# Mutating a minibinder against flagellar FliJ

The target is FliJ from Phycisphaerae, a protein of the bacterial flagellar export machinery, and the sequence shown may be just one domain of it. The binding site is mostly helical, with leucines and valines set among polar and charged residues.

Target sequence: MARFRFELQAVLDLRERVERDRQIVVAELEAQRVALEDVIRQCQESLVQERATLRAMLEGSDLRAARQQYAVAGRLTSRAQRAVLELAGVHKRLEAARAALLEASRQRKAVELLRERRYEEWKHAQDKAEAAALDELAVMRAGVEVGFGPAGGEAA

Starting binder, 63 residues: SKKEALKMGKKYQKKLEDALEELREAAKNSDDDDEDNKAMQLAIFLRALAYDAMARKYVKQLL

Predicted complex (target, then binder):
């Protein structure tokens, strides 16, 4: 029994691999985005807690305690600033990675549609050949076939 | 002067508090898919960090 063989199957397999690779990159960047958003949220909460302490120190003129509090909080502010900058970088990389995924998906779909068309063409040819074979069998049963046609009988 | 540094420290502390309230309101009213709102929240947070840095700068001059 004949089987369909797609001559560009290796191209399709490559395009599917590229698409999967682009999906992985997007997923990794989305995980980085979520982690950075969580860091930023934690820093926002820390800033809210510090404002009441800072206000009290400024109003009470407890400048020694204020100096100690600012030293600790300075590290949190630096961490927040780095996370914001990193998040902006991740957003830019996500934009590029999503565009690359969209392009890879388009290229894979184009080859898939070609394979679909080739399969339909192959299937039509198989159905036609099967019908012709059945007609030939019916002719042989009705009239007892007696010979072969001449070799090379007609030029195609 | 220490008096001017205290005044500026209090000024930027108030600006920080206002920015954090603005951030809270933006997050509360946000649609899940609103990319423009997410960008606005980040910009407000960056502004709040700048106000915090200024408040620290002036308070450090008091010490």
């Amino acid at each position: 029994m004949a089987r369909f063989r797609f001559e560009l199957q290796a191209v399709l397999d490559l395009r599917e691999r590229v698409e999967r690779d682009r999906q992985i990159v997007v997923a990794e960047l989305e995980a980085q985005r979520v982690a950075l958003e969580d860091v930023i949220r934690q820093c926002q909460e820390s800033l809210v807690q510090e404002r009441a302490t800072l206000r009290a120190m400024l109003e009470g003129s407890d400048l020694r305690a204020a100096r100690q509090q600012y030293a600790v909080a300075g590290r949190l502010t630096s961490r927040a600033q780095r996370a914001v900058l990193e998040l902006a970088g991740v957003h830019k990389r996500l934009e590029a990675a999503r565009a690359a995924l969209l392009e890879a998906s388009r290229q894979r779909k184009a080859v898939e549609l070609l394979r679909e068309r080739r399969y339909e063409e192959w299937k039509h040819a198989q159905d036609k050949a099967e019908a012709a074979a059945l007609d030939e069998l019916a002719v042989m049963r009705a009239g007892v076939e007696v010979g072969f046609g001449p070799a090379g009988g007609e030029a195609a | 002067s220490k008096k001017e540094a205290l005044k500026m420290g209090k000024k930027y502390q108030k600006k920080l508090e206002d920015a954090l309230e603005e951030l809270r309101e933006a997050a509360k009213n946000s649609d899940d898919d609103d990319e423009d709102n997410k960008a606005m929240q980040l910009a407000i947070f960056l502004r709040a960090l700048a106000y915090d840095a200024m408040a620290r700068k002036y308070v450090k001059q008091l010490l």

None of these binders has been made or assayed; all structures and outcomes are computed. The binder meets the target mainly through two helices. Each variant is built on the running best, initially the starting design, and compared with it.

## L49F

Q: How would you characterise the binding outcome of L49F?

A: Predicted binding is impaired. In the binder's second helix, Leu49 rests against the target's Thr77 and Gln81. With phenylalanine there, the binder cannot be placed reliably, so the new contacts are unknown. The ring may be too bulky for this spot. Leu49 stays.

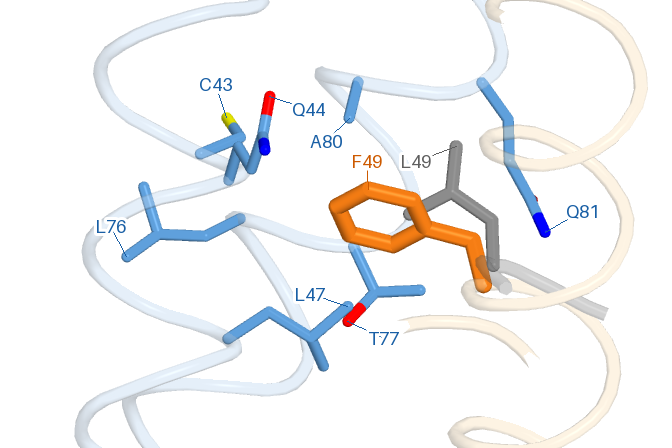
L49F near the target's Leu47, Thr77, Ala80 and Gln81, with the old side chain gray, the new one orange and target residues blue. In every panel, a dashed line is a polar contact in that particular model; only those that persist from model to model count as bonds in the text.

## L62V

Q: Tell me plainly, does L62V help or harm binding?

A: Neither, really, in the prediction. Near the end of the binder's second helix, neither Leu62 nor the smaller valine makes lasting contact with the target. The binder's Arg56 loses its hydrogen bond to the backbone of target Tyr70, at no evident cost. The mutation is not kept.

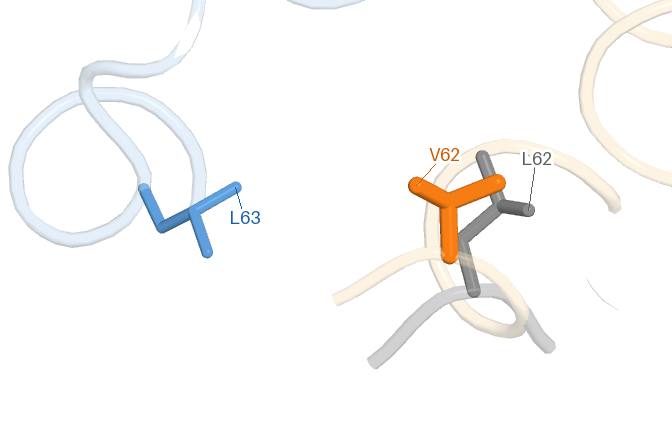
L62V with the target's Leu63.

## L20K

Q: L20K would impair recognition of the target. True?

A: True, predicted recognition is severely impaired. Leu20, in the binder's first helix, lies against the target's Leu47 and Val48, and the lysine variant has no trustworthy binding geometry. Pressing a charge onto this hydrophobic patch probably costs water contacts that nothing replaces. Leu20 stays.

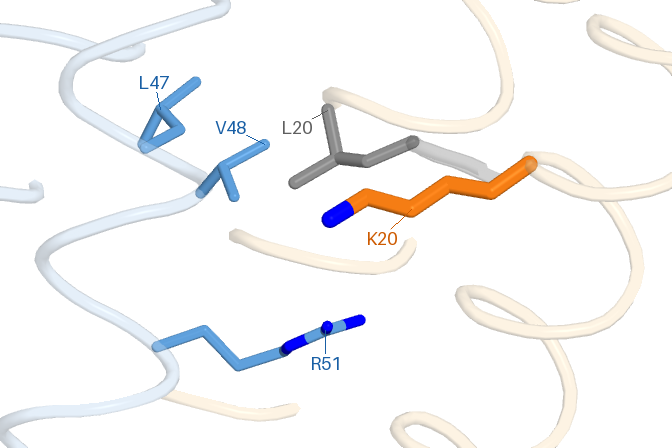
L20K with the target's Leu47, Val48 and Arg51.

## L62R

Q: What is the binding outcome of L62R?

A: Greatly impaired binding is predicted. The binder's Leu62 has no persistent partner on the target, yet with arginine the complex becomes too uncertain to interpret. The contacts do not explain the loss, and the mutation is dropped.

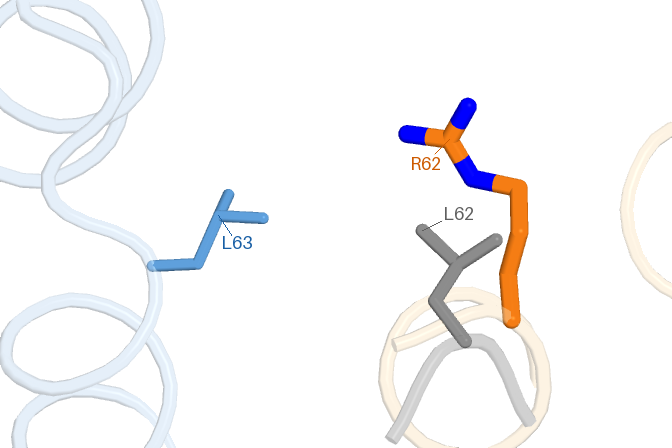
L62R with the target's Leu63.

## L42R

Q: Does L42R help or harm the binder?

A: Neither, as modelled. Leu42, in the binder's second helix, touches the target's Val84 and Leu87. Arginine keeps Leu87, gives up Val84 and forms a salt bridge with target Glu37, while the binder's Val59 picks up target Arg67. The charge pair may simply repay the lost hydrophobic contact. The running best is unchanged.

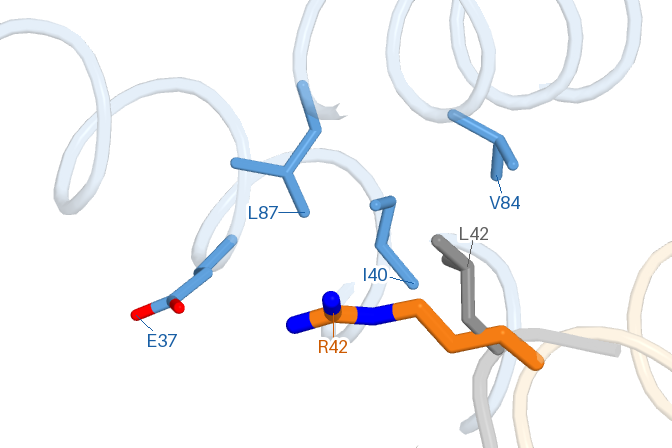
L42R with the target's Glu37, Ile40, Val84 and Leu87.

## L49K

Q: Is it true that L49K would impair recognition?

A: Yes, predicted recognition suffers badly. Where the binder's Leu49 sits against the target's Thr77 and Gln81, lysine leaves no dependable model of the complex. Like phenylalanine, it is longer than leucine, and it adds a charge that may be hard to bury. It is discarded.

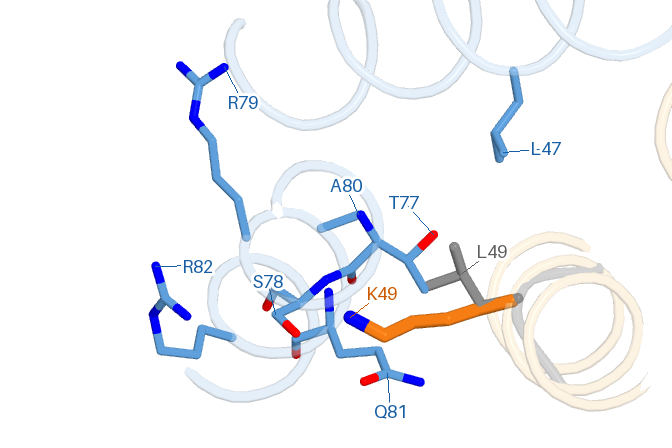
L49K, laid onto the earlier design's pose, with the target's Leu47, Thr77, Ala80 and Gln81.

## V59I

Q: How would you characterise binding after V59I?

A: Predicted binding is essentially unchanged. Val59, late in the binder's second helix, contacts the target's Leu58 and Tyr70. Isoleucine keeps both and also reaches target Leu54. There seems to be room for the extra carbon but little reward for it, so valine remains.

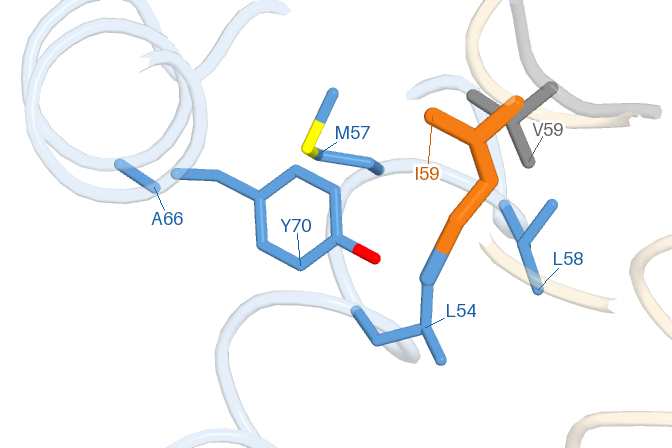
V59I with the target's Leu54, Leu58 and Tyr70.

## Q13I

Q: Put plainly, does Q13I help or harm?

A: It helps, according to the prediction. Gln13, in the binder's first helix, hydrogen-bonds to the backbone of target Arg51 and touches Leu54. Isoleucine gives up that bond and nestles against the target's Leu54, Arg55 and Leu58. The binder's Leu16 also gains target Leu47, and its Glu17 gains a salt bridge with target Arg51. A patch rich in leucine probably suits a hydrocarbon better than an amide. Q13I becomes the running best.

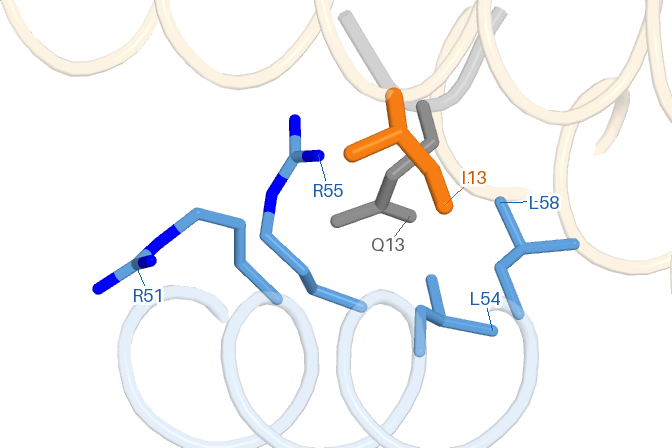
Q13I with the target's Arg51, Leu54, Arg55 and Leu58.

## E17Q

Q: E17Q would impair recognition of the target. True?

A: True, recognition is predicted to decline. Glu17, one turn further along the binder's first helix, lies against the target's Arg51 and Arg55 and forms salt bridges with them. Glutamine retains only a hydrogen bond to Arg55. Other contacts shift, with gains at target Leu58 and losses at Leu47 and Cys43. Because the side chains are so similar in shape, the missing negative charge is the likely cause. Glu17 stays.

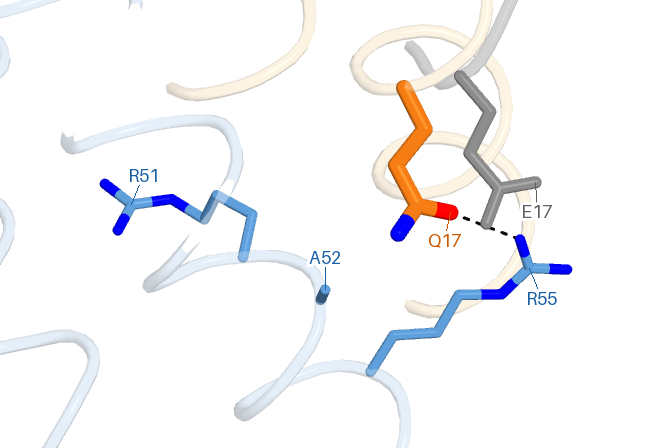
E17Q with the target's Arg51 and Arg55.

## L63Y

Q: What binding outcome follows from L63Y?

A: Improved binding is predicted. The binder's last residue, Leu63, lies just beyond its second helix and touches the target's own Leu63 and Arg67. Tyrosine contacts target Leu63 and Met57, and hydrogen-bonds to the Met57 backbone. The binder's Val59 also gains target Leu54. A ring with a polar tip can both cover hydrophobic surface and reach a backbone group, which may secure this end. The running best is now Q13I/L63Y.

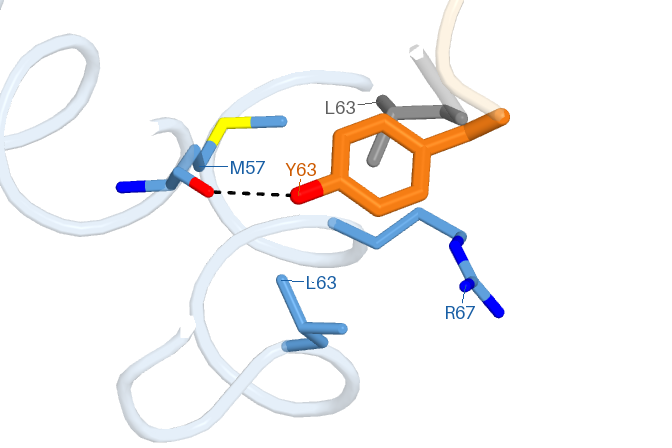
L63Y with the target's Met57, Leu63 and Arg67.

## L6M

Q: Tell me plainly, does L6M help or harm?

A: It harms predicted binding, and by a lot. Early in the binder's first helix, Leu6 touches target Leu58, and so does methionine. Elsewhere, the binder's Val59 loses target Leu54, and its Asp52 no longer sits close to the like-charged target Glu50. These small shifts do not account for so large a drop. Leu6 is retained.

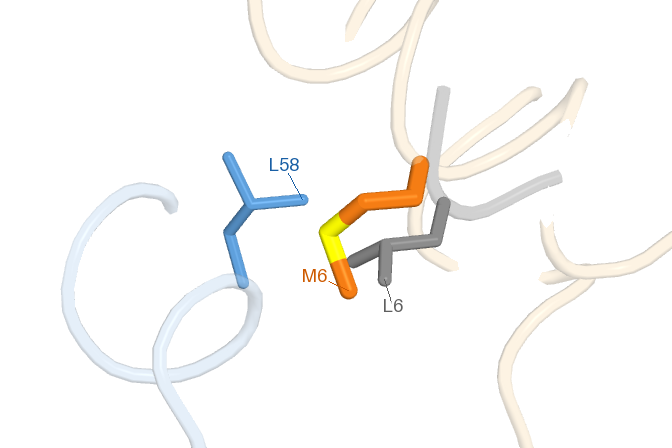
L6M with the target's Leu58.

## L49Y

Q: Would L49Y impair recognition of the target?

A: Yes, the predicted impairment is large. In the running best, the binder's Leu49 rests on target Ala80. Tyrosine spreads across the target's Cys43, Leu47, Leu76, Thr77 and Ala80, and hydrogen-bonds to the Cys43 backbone. The binder's Leu46 gains target Gln81, but its Phe45 loses target Leu47.

More contact need not mean a better fit. Phenylalanine, lysine and tyrosine all extend further than leucine and all fare worse, which suggests that space is limited here. Leu49 stays.

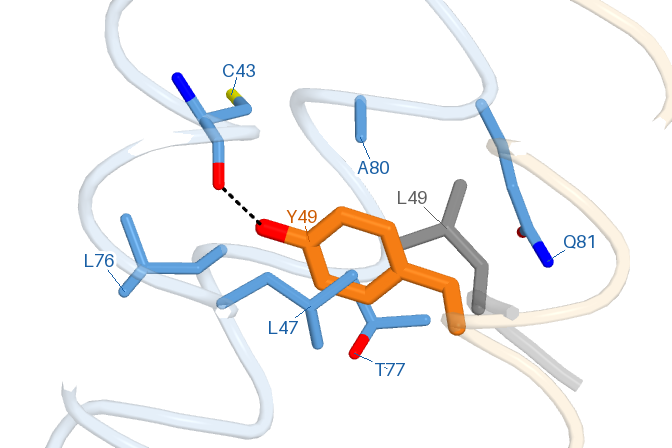
L49Y with the target's Cys43, Leu47, Leu76, Thr77 and Ala80.

## A48T

Q: How would you characterise the outcome of A48T?

A: Binding is predicted to weaken. Ala48, in the binder's second helix, only grazes target Leu47, as does threonine. However, the binder's Leu16 and Phe45 both lose Leu47, and its Leu42 loses target Ile40. Threonine is branched near the backbone and less suited to helices, so it may unsettle its neighbours. Alanine is kept.

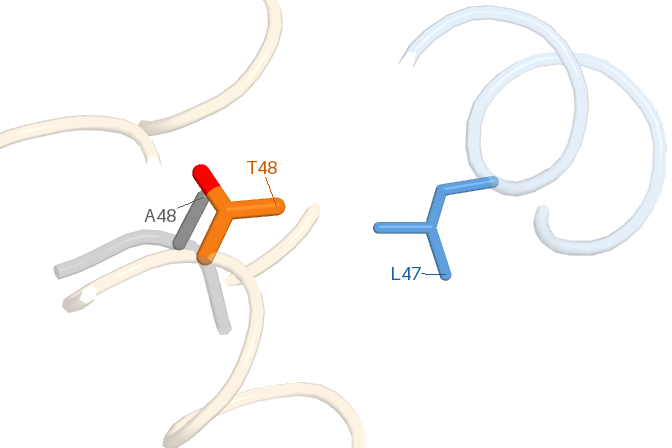
A48T with the target's Leu47.

## L62V on the Q13I/L63Y design

Q: In this setting, does L62V help or harm?

A: It does substantial harm to predicted binding. The binder's Leu62 now brushes target Leu58, whereas valine makes no lasting contact. The binder's Leu20 loses target Arg51 and its Lys38 approaches the like-charged target Arg33, although its Leu42 and Leu49 gain target Leu87 and Thr77. No single change clearly explains the size of the loss. The same mutation is neutral in the starting design, so tolerance seems to depend on the surrounding sequence. Leu62 stays.

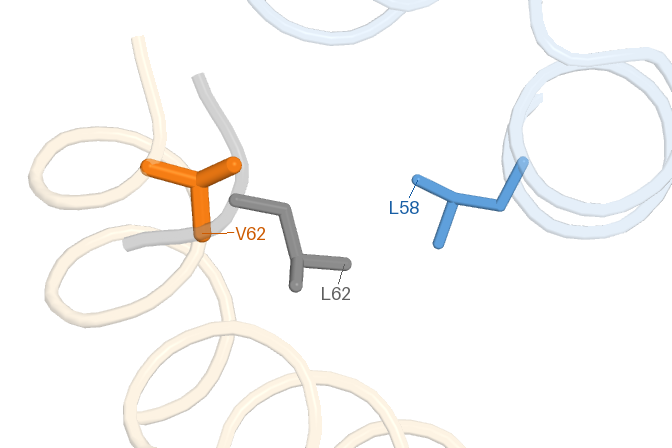
L62V with the target's Leu58.

## D52Y

Q: D52Y would impair recognition of the target. True?

A: Not true; recognition is predicted to improve. Asp52, in the binder's second helix, touches target Leu47 but brings a negative charge close to target Glu50. Tyrosine lies against the target's Leu47, Glu50, Leu54 and Leu76. The binder's Ile13 also gains target Arg51, though its Arg56 loses a salt bridge with Glu50 and its Lys38 nears target Arg33. Removing the repulsion and covering the leucines probably both contribute, and this variant cannot separate them. The running best becomes Q13I/D52Y/L63Y.

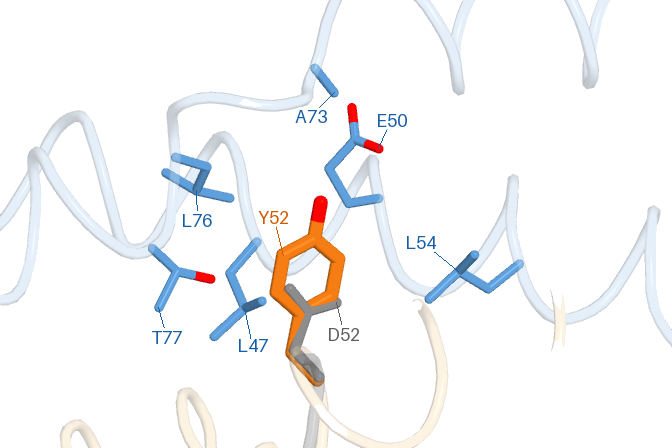
D52Y with the target's Leu47, Glu50, Leu54 and Leu76.

## F45I

Q: What is the binding outcome of F45I?

A: Impaired binding is expected. From the binder's second helix, Phe45 spans the target's Ile40, Cys43, Gln44, Leu47, Ala80 and Val84. Isoleucine merely skims Ile40 and Gln44. Contacts around target Tyr70 also rearrange, and the binder's Tyr63 loses target Arg67. The smaller side chain probably leaves this broad pocket underfilled. Phe45 stays.

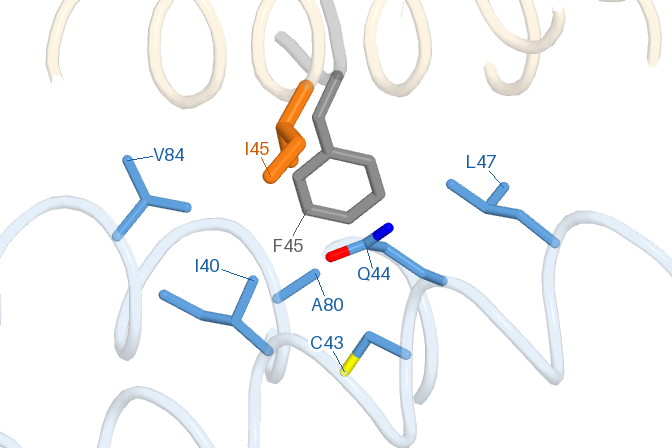
F45I with the target's Ile40, Cys43, Gln44, Leu47, Ala80 and Val84.

## I13M

Q: Plainly, does I13M help or harm?

A: Neither, really, as computed. At binder position 13, both side chains meet the target's Arg51, Leu54, Arg55 and Leu58. The binder's Leu6 loses target Leu58 and its Val59 loses target Tyr70, with little net effect. Hydrophobic character seems to matter more here than exact shape. Ile13 is carried forward.

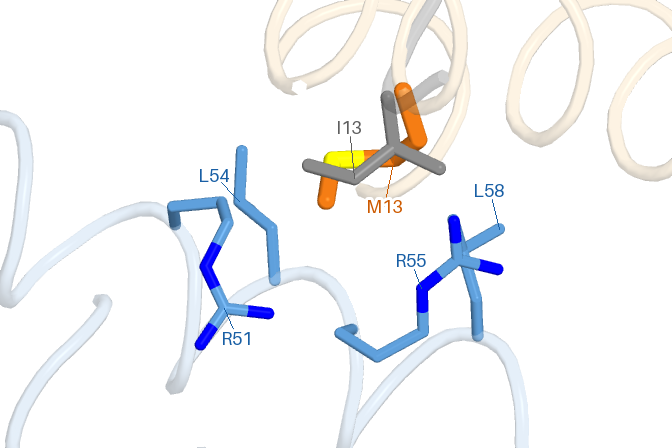
I13M with the target's Arg51, Leu54, Arg55 and Leu58.

## A55G

Q: Is it true that A55G would impair recognition?

A: Yes, predicted recognition weakens. Ala55, in the binder's second helix, lightly touches target Leu54, while glycine grazes target Tyr70. The start of the binder's first helix gains contacts, but its Phe45 loses target Leu47 and its Tyr52 loses target Glu50 and Leu76. Glycine's flexibility may loosen the helix that presents these rings. Ala55 stays.

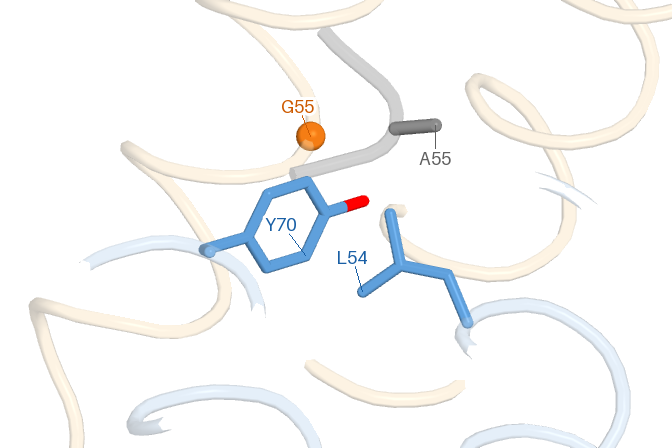
A55G with the target's Leu54 and Tyr70.

## The final design

The best design overall is Q13I/D52Y/L63Y. It is predicted to bind far better than the starting design, and its interface is modelled with confidence.

Final sequence: SKKEALKMGKKYIKKLEDALEELREAAKNSDDDDEDNKAMQLAIFLRALAYYAMARKYVKQLY

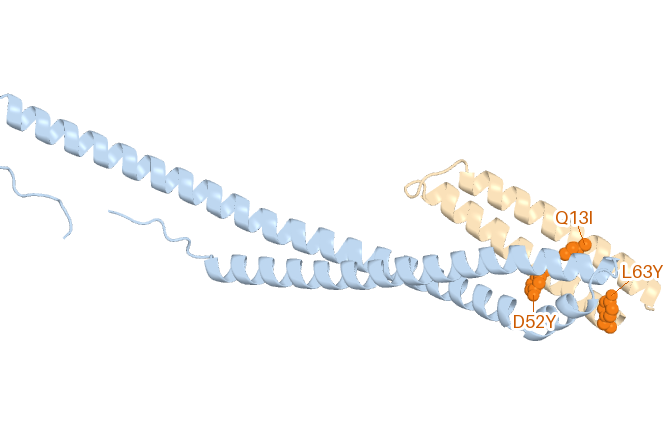
The final complex, with the target pale blue, the binder pale orange and the side chains that differ from the start as orange spheres.

## What this target wants from a binder

The predictions favor hydrophobic coverage of the target's Leu47, Leu54 and Leu58 and their neighbours. On the binder's first helix, that means isoleucine or methionine at 13 and leucine at 20, with Glu17 between them to pair with the target's Arg51 and Arg55.

On the second helix, they favor phenylalanine at 45 for the pocket around target Ile40 and Val84, leucine at 49 against target Ala80, and tyrosine at 52 over the leucines beside target Glu50. A terminal tyrosine at 63 reaches the backbone of target Met57. Binder position 59 accepts valine or isoleucine, and 42 accepts leucine or arginine, at least in the starting design.

The changes to avoid, on these predictions, are lysine at binder position 20, longer side chains at 49, a smaller one at 45, and loss of the charge at 17. Aspartate at 52, facing target Glu50, is also less favored. Even lightly engaged binder residues deserve caution: Leu6, Ala48, Ala55 and Leu62 touch little of the target, yet replacing any of them can lower predicted binding.